The starting design was a 71-residue helical minibinder that sat with its first two helices against ClpA, the ATP-binding subunit of the ATP-dependent Clp protease, from Hyphomicrobiales. Nothing was tested at the bench, so all structures and effects on binding are a model's predictions.

Target sequence: MTKFRNAQTIKTLCERAEAHALRDQQQEPGAEHFLLAALELEDDTARLAFSRAGAIPDGLHSAIEQQYSEALSSLGLPIGVTDRPTVSVASPAPNGVFSASVSGQDVMQELAKTRARHSPLLGSHIVAIVASMPHGVAARALRSMGVDLDDLRLSAEAVSRERKRA

Starting binder: RRRRRRSERVVLLAYRLYMAARRKARRNGDSGSPIAAIIALLVFIFFFFGDDDDDDAIFLLLALLYDYVND

Folding the sequences together gives this model.
């Protein structure tokens, strides 16, 4: 049943995005983590959308880490050890609490808005949603990789249309 | 947009409850309750592919998730 397939896709996206967030020491995934999760889906449509936009998916996580690093440095916070977890160094408070939680909710909200059609849910749908977000960690990471967000969004939308049922 | 605001709020609530349930299961040991995972999956099925007459089932499932998270 198509309902079960799409529900399994959403469940996989949430599980993988959560794993990525935990690796980045965040409690809830942001849009950047859903983007990473979409690249892992078996349908390969997210990876195809990246390829068409000239983006190399394997560099994405490093670009995201760079954005976290730059955010911490711009706040003047020491990168490294402290006897006390005063800013919750293990919790990237400026990005995790503020950016990741809100942007991940926005991804789910947009998925709900676009559910009305009969298309199976694909990784390229996630890519299009995230590429439509002009601000945040995901946008900055993609730009730092030389990716044009509009180009990526259009490529993802094209991939999604091509994979609708014949 | 007003016609779909309630629907979007339900999705956000379901998502937040699902993620909270996963955190609780993780903190209390592996695998927590398979019931919470099944309920979350049913919520996703009904909400993403149900129509307006499924709202009562979705709210019931959300209430069960809420009780699990706050247990």
């Amino acid at each position: 049943m198509t309902k079960f397939r799409n529900a399994q896709t959403i469940k996989t996206l949430c599980e993988r995005a959560e794993a990525h967030a935990l690796r980045d020491q965040q409690q809830e995934p942001g849009a950047e983590h859903f983007l990473l999760a979409a690249l892992e889906l078996e349908d390969d449509t997210a990876r195809l959308a990246f390829s068409r936009a000239g983006a190399i998916p394997d560099g994405l996580h490093s670009a995201i880490e760079q954005q976290y690093s730059e955010a911490l440095s711009s706040l003047g916070l020491p990168i490294g050890v402290t006897d006390r977890p005063t800013v919750s160094v293990a919790s990237p408070a400026p990005n995790g609490v503020f950016s990741a939680s809100v942007s991940g909710q926005d991804v789910m909200q947009e998925l709900a808005k676009t559910r009305a059609r009969h298309s199976p849910l694909l990784g390229s749908h996630i890519v299009a949603i995230v590429a439509s977000m002009p601000h945040g960690v995901a946008a900055r990471a993609l730009r730092s990789m030389g990716v044009d967000l509009d180009d990526l969004r259009l490529s993802a939308e094209a991939v999604s249309r091509e994979r609708k049922r014949a | 947009r007003r016609r779909r605001r309630r629907s979007e709020r339900v999705v956000l609530l379901a998502y937040r409850l699902y993620m909270a349930a996963r955190r609780k299961a993780r903190r209390n040991g592996d695998s927590g309750s398979p019931i919470a995972a099944i309920i979350a999956l049913l919520v996703f099925i009904f909400f993403f592919f149900g129509d307006d007459d499924d709202d009562d089932a979705i709210f019931l499932l959300l209430a069960l998730l809420y009780d699990y998270v706050n247990d």

On binder helix 1, Val11, Leu12 and Tyr15 covered the target's surface around Gln105, Met108 and Ala112, while Arg22, Arg23 and Arg26 formed salt bridges with an acidic target patch of Glu15, Glu18 and Glu28. Helix 2 presented a hydrophobic face, with Leu41, Phe44, Ile45 and Phe49 along the target's N-terminal helix, and Phe47 and Phe48 reaching target Ala112 and Arg115.

The first variant changed binder Leu41 to Phe and Phe48 to Met, and was computed to be favorable. Phe41 kept the leucine's contact with target Ala7 and added Lys11, whose long aliphatic stem can support a ring. Met48 gave up target Met108 but stayed against Ile10, Leu111, Ala112 and Arg115, gaining a backbone hydrogen bond to that arginine. Either mutation could have been responsible, and both went into the incumbent, the best design so far.

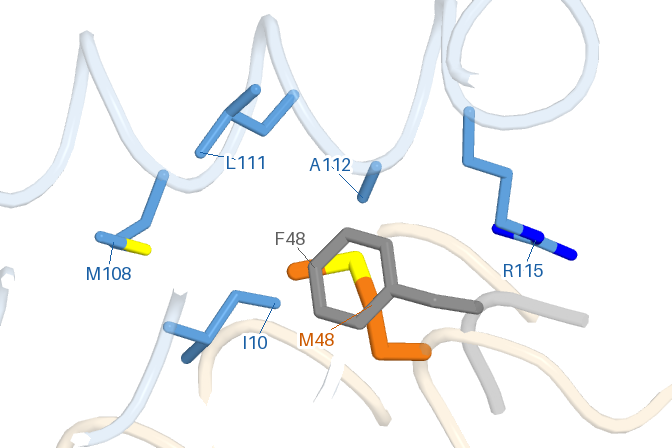
Binder Phe48 to Met, with the old side chain in gray, the new one in orange, and target Ile10, Met108, Leu111, Ala112 and Arg115 in blue. Each close-up shows one of several predicted models, with close polar atoms joined by dashes; the text follows the consensus of the predictions, so the two can differ.

Changing binder Met19 to Leu made the design less likely to bind, by the model, and was not kept. Methionine had rested on target Glu18 and Pro29, whereas leucine met Glu28 instead. The shorter, branched side chain probably could not fill the same space.

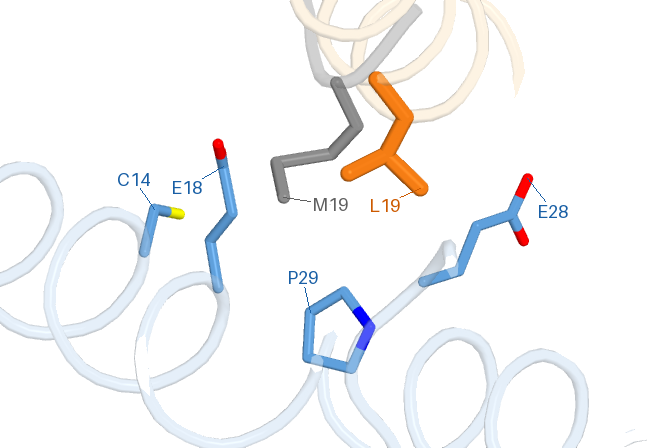
Binder Met19 to Leu, beside target Glu18, Glu28 and Pro29.

With Phe49 to Tyr, the design was expected to be a stronger binder and became the incumbent. The ring stayed on target Asn6 but exchanged Ile10 for His118, with which it also formed a hydrogen bond. The added hydroxyl plausibly explains the gain, since it gives an aromatic side chain a way to engage a polar neighbor. Binder Asp51 also picked up a salt bridge to target Lys3.

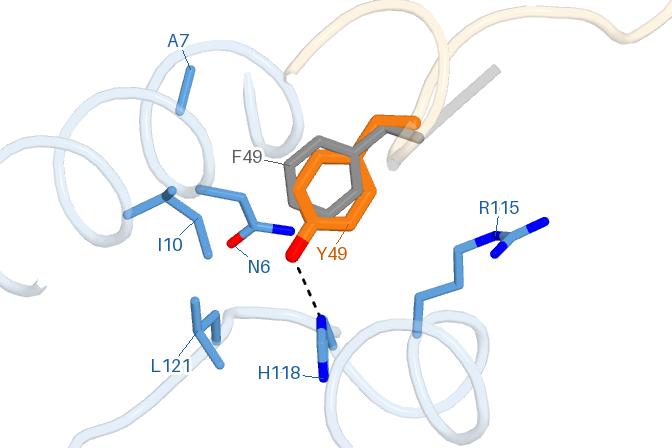
Binder Phe49 to Tyr, with target Asn6, Ile10, Arg115 and His118.

Binder Arg23 to Lys left predicted binding about the same, so the incumbent stood. The arginine's salt bridge with target Glu28 gave way to simple packing against Gln27, which suggests that this particular ion pair was dispensable.

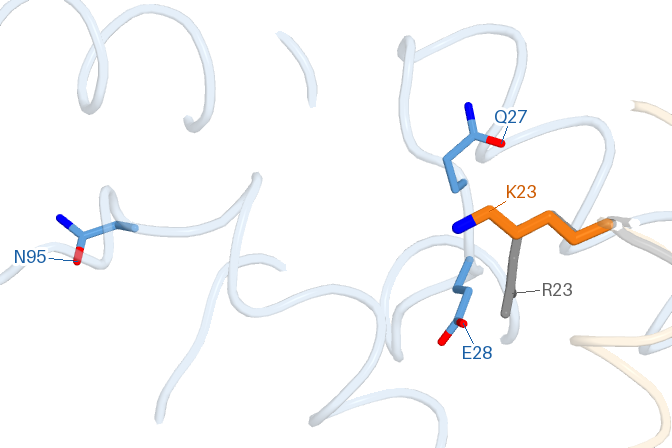
Binder Arg23 to Lys, near target Gln27 and Glu28.

A variant combining binder Arg4 to Ile, Tyr15 to Gln and Arg22 to Met was computed to be strongly unfavorable. It could not be placed reliably on the target, leaving only the old contacts as a guide. Arg4 had no stable partner, but Tyr15 had nestled among target Cys14, Phe34, Gln105 and Met108, and Arg22 had paired with target Glu18. Losing the ring, the charge at position 22, or both is the likely cause.

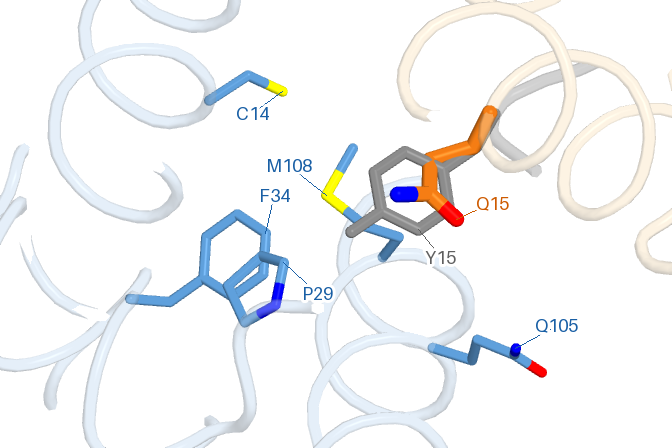
Binder Tyr15 to Gln, among target Cys14, Phe34, Gln105 and Met108.

Arg22 to Lys, together with the reversion of Phe41 to Leu, was expected to give a weaker binder. Lys22 preserved the salt bridge to target Glu18 but lost the arginine's packing against it, and Leu41 still touched target Lys11. Both replacements are smaller and may have fitted less snugly, though their effects cannot be separated.

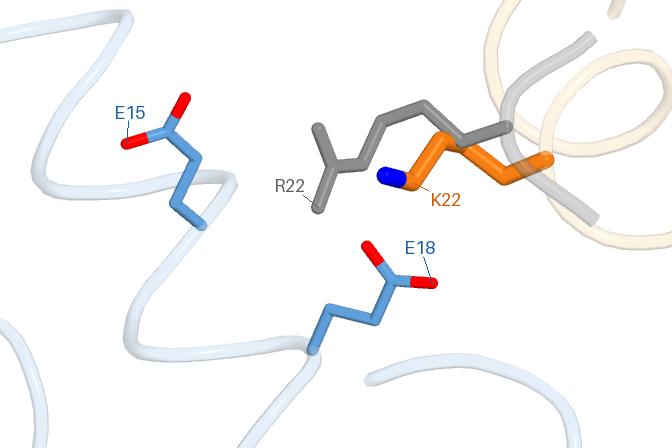
Binder Arg22 to Lys, facing target Glu15 and Glu18.

By the model, a variant with binder Ser7 to Tyr and Arg26 to Val was much less likely to bind. Ser7 had formed a hydrogen bond with target Arg115, and Arg26 had paired with target Glu18 while lying on Leu22. Neither replacement found a lasting contact. Valine lacks arginine's reach and charge, and tyrosine holds its hydroxyl much farther from the backbone than serine does.

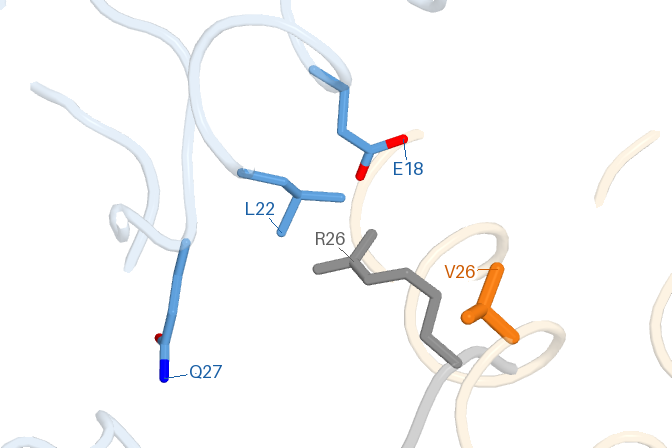
Binder Arg26 to Val, with target Glu18, Leu22 and Gln27.

Pairing binder Phe44 to Leu with Tyr49 to Phe was computed to be very unfavorable. Phe44 had spanned target Ile10 and Met108, on separate helices, while leucine only grazed Ile10. The reversion at position 49 removed the hydrogen bond to target His118, and binder Asp51 lost its salt bridge. The variant thus undid an earlier gain and probably loosened the hydrophobic center too.

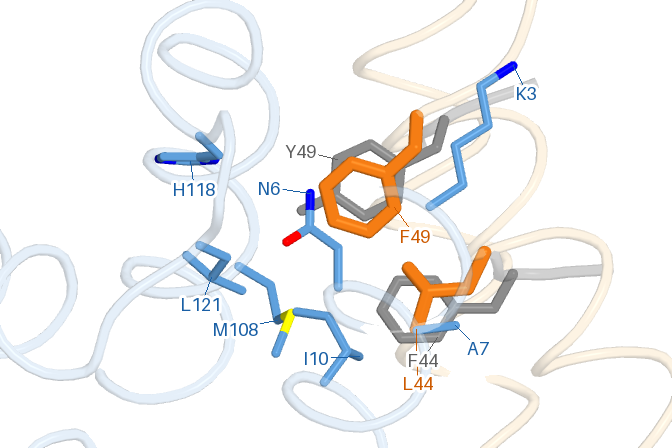
Binder Phe44 to Leu and Tyr49 to Phe, with target Asn6, Ile10, Met108 and His118.

A much weaker binder was expected from Ile45 to Leu plus Phe47 to Trp. Ile45 had touched target Ala7 and Ile10, but leucine, which branches one carbon farther out, kept only Ala7. Phe47 had merely brushed target Arg115, and tryptophan made no consistent contact. These modest changes do not fully explain so large a drop.

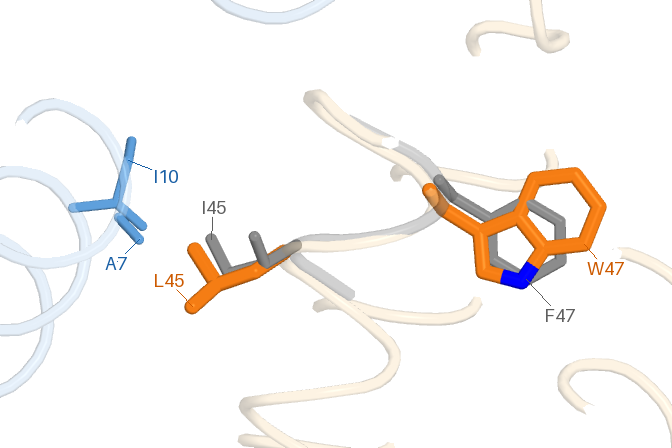
Binder Ile45 to Leu and Phe47 to Trp, with target Ala7 and Ile10.

The binder charge reversals Glu8 to Lys and Arg26 to Glu made binding far less likely, by the model. Glu8 had lain against target Lys113, while the new lysine met Gln109 instead. At position 26, the salt bridge to target Glu18 became a close approach of negative charges. Repulsion there is a reasonable explanation, although Lys8 may have contributed.

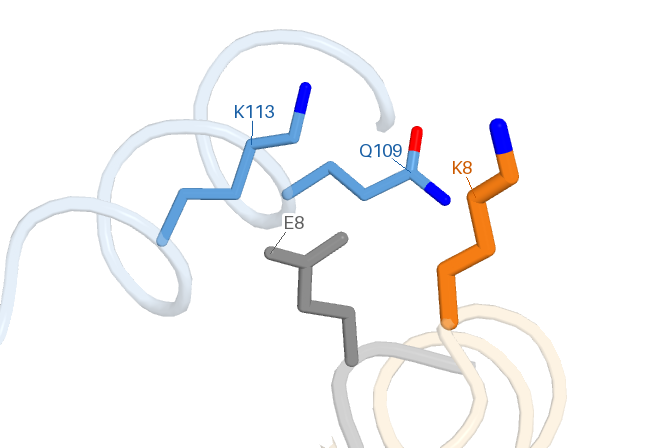
Binder Glu8 to Lys, near target Gln109 and Lys113.

On its own, binder Phe44 to Arg was computed to be highly unfavorable. The side chain left target Ile10 and Met108 for Lys11, and the binder shifted, losing the packing of its Phe41 and the salt bridge of its Asp51. That nonpolar patch apparently could not accommodate a charged group in place of the ring.

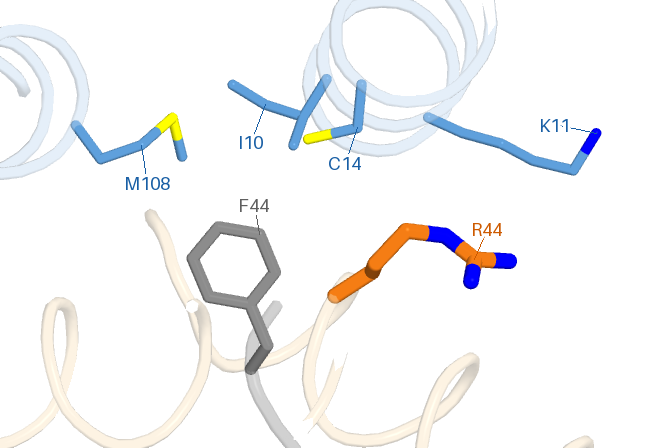
Binder Phe44 to Arg, with target Ile10, Lys11, Cys14 and Met108.

The variant carrying Arg22 to Gln and Arg23 to Tyr was expected to be a far weaker binder, and no dependable bound arrangement emerged. The arginines had paired with target Glu18 and Glu28, respectively. Lysine had been tolerated at position 23 but preserved the charge, so neutralizing both positions may have removed too much attraction to the acidic patch.

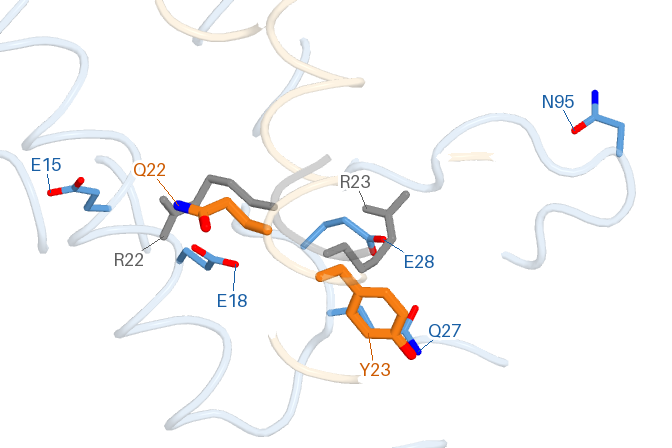
Binder Arg22 to Gln and Arg23 to Tyr, opposite target Glu15, Glu18, Gln27 and Glu28.

After binder Arg4 to Asp, the design was about as likely to bind as before, by the model. Neither side chain engaged the target consistently, which probably explains why even a charge reversal mattered so little. The incumbent kept Arg4.

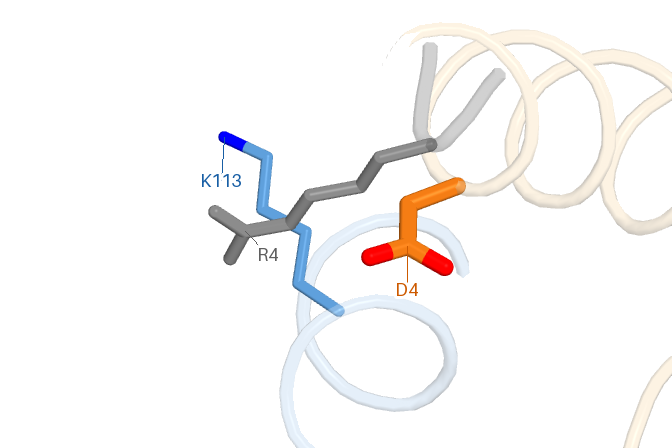
Binder Arg4 to Asp, shown with target Lys113.

Binder Tyr15 to Phe was computed to be roughly neutral and was not carried forward. Phenylalanine reproduced the contacts with target Cys14, Phe34, Gln105 and Met108. Here the ring seemed to do the work, in contrast to position 49, where the hydroxyl made a difference.

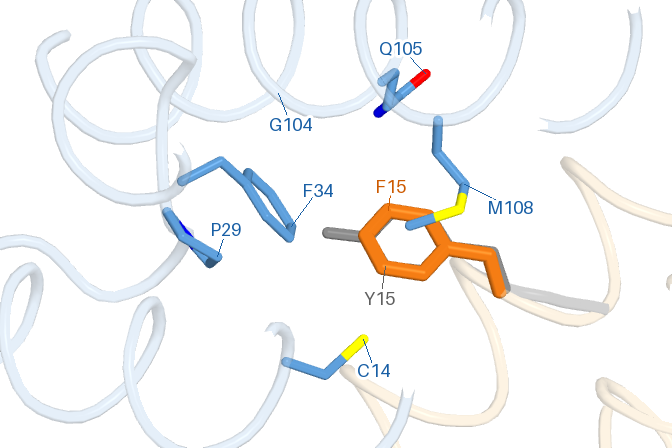
Binder Tyr15 to Phe, surrounded by target Cys14, Phe34, Gln105 and Met108.

Combining binder Glu8 to Lys, Val11 to Ala and Arg26 to Tyr left the design much less likely to bind, by the model. Its placement was too uncertain to assign new contacts. In the incumbent, Glu8 had touched target Lys113, Val11 had covered target Ala112, and Arg26 had engaged target Glu18 and Leu22. Altered charge and reduced packing could each have played a part.

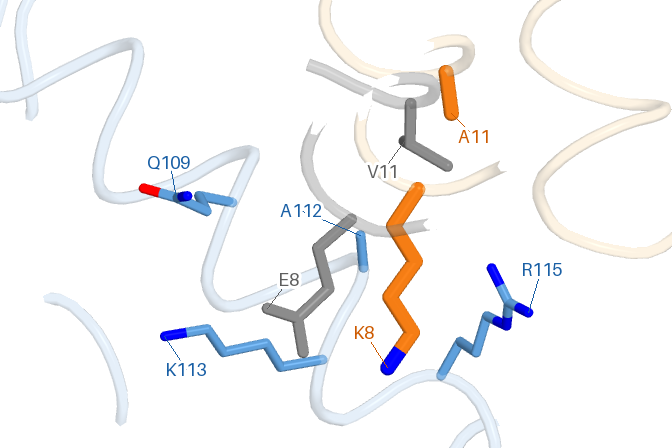
Binder Glu8 to Lys and Val11 to Ala, with target Gln109, Ala112, Lys113 and Arg115.

Combining Arg1 to Ser, Leu12 to Met and Phe47 to Leu was expected to yield a stronger binder, and all three entered the incumbent. Leu12 had touched only target Gln105, whereas the longer, flexible methionine also reached Met108 and Gln109. Binder Arg16 gained a hydrogen bond to target Gln105 as binder Tyr15 lost contact with it. Position 1 remained off the interface and position 47 still just skimmed target Arg115, so the visible change centered on Met12, though no variant tested it alone.

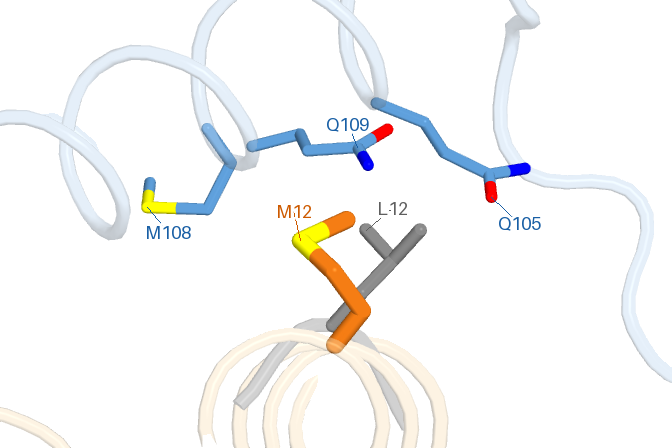
Binder Leu12 to Met, against target Gln105, Met108 and Gln109.

Against this incumbent, binder Tyr49 to Arg was computed to be sharply unfavorable. The tyrosine had been packed among target Lys3, Asn6, Arg115 and His118, with a hydrogen bond to His118 and a backbone hydrogen bond to Lys3. Arginine retained only packing on Lys3 and brought a positive charge close to it, probably adding repulsion to the loss of the ring.

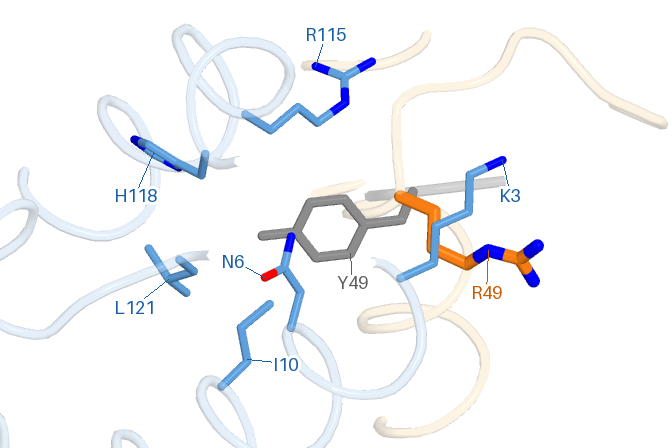
Binder Tyr49 to Arg, among target Lys3, Asn6, Arg115 and His118.

With Tyr49 to Val and Asn70 to Val, the design was expected to be a much weaker binder. Val49 touched target Lys3, Asn6 and Ala7 but no longer reached Arg115 or His118, and binder Met48 lost its backbone hydrogen bond. Position 70, on binder helix 3, had no stable target contact in either form. The contacts therefore point to position 49, although an effect of Val70 on the fold cannot be excluded.

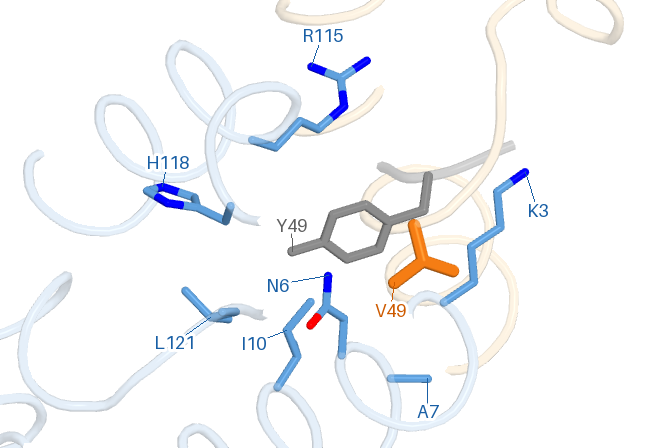
Binder Tyr49 to Val, with target Lys3, Asn6, Ala7 and His118.

The best design overall carried Arg1 to Ser, Leu12 to Met, Leu41 to Phe, Phe47 to Leu, Phe48 to Met and Phe49 to Tyr. It was expected to be a far stronger binder than the start, and its interface was predicted with confidence.

Final binder: SRRRRRSERVVMLAYRLYMAARRKARRNGDSGSPIAAIIAFLVFIFLMYGDDDDDDAIFLLLALLYDYVND

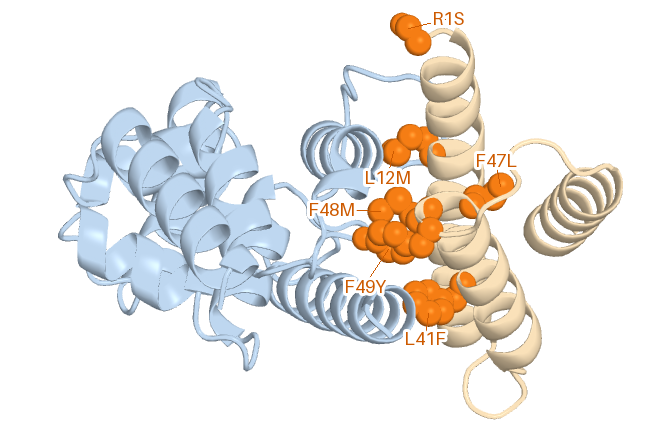
The whole final complex, with the target in pale blue, the binder in pale orange and the side chains that differ from the start as orange spheres.

For this target, the predictions favor a hydrophobic center with well-matched polar edges. In the center, they favor aromatic rings at binder position 44, across target Ile10 and Met108, and at position 15, where Tyr and Phe served about equally against target Phe34 and Met108. Binder Met19 was preferred to Leu. Binder Val11, Met12, Phe41, Ile45 and Met48 completed the packing, though each was only tested alongside other mutations.

At one edge, the clearest preference is for binder Tyr49, which offered both ring packing and a hydrogen bond to target His118. At the other, the predictions favor long, positive side chains facing target Glu18, with binder Arg22 and Arg26 best supported, again from combined mutations. Binder position 23 tolerated Lys, and position 4 tolerated Asp. The changes to avoid, by the model, are putting a charge at position 44, giving up the tyrosine at position 49, and neutralizing or reversing the binder's charges opposite the acidic patch.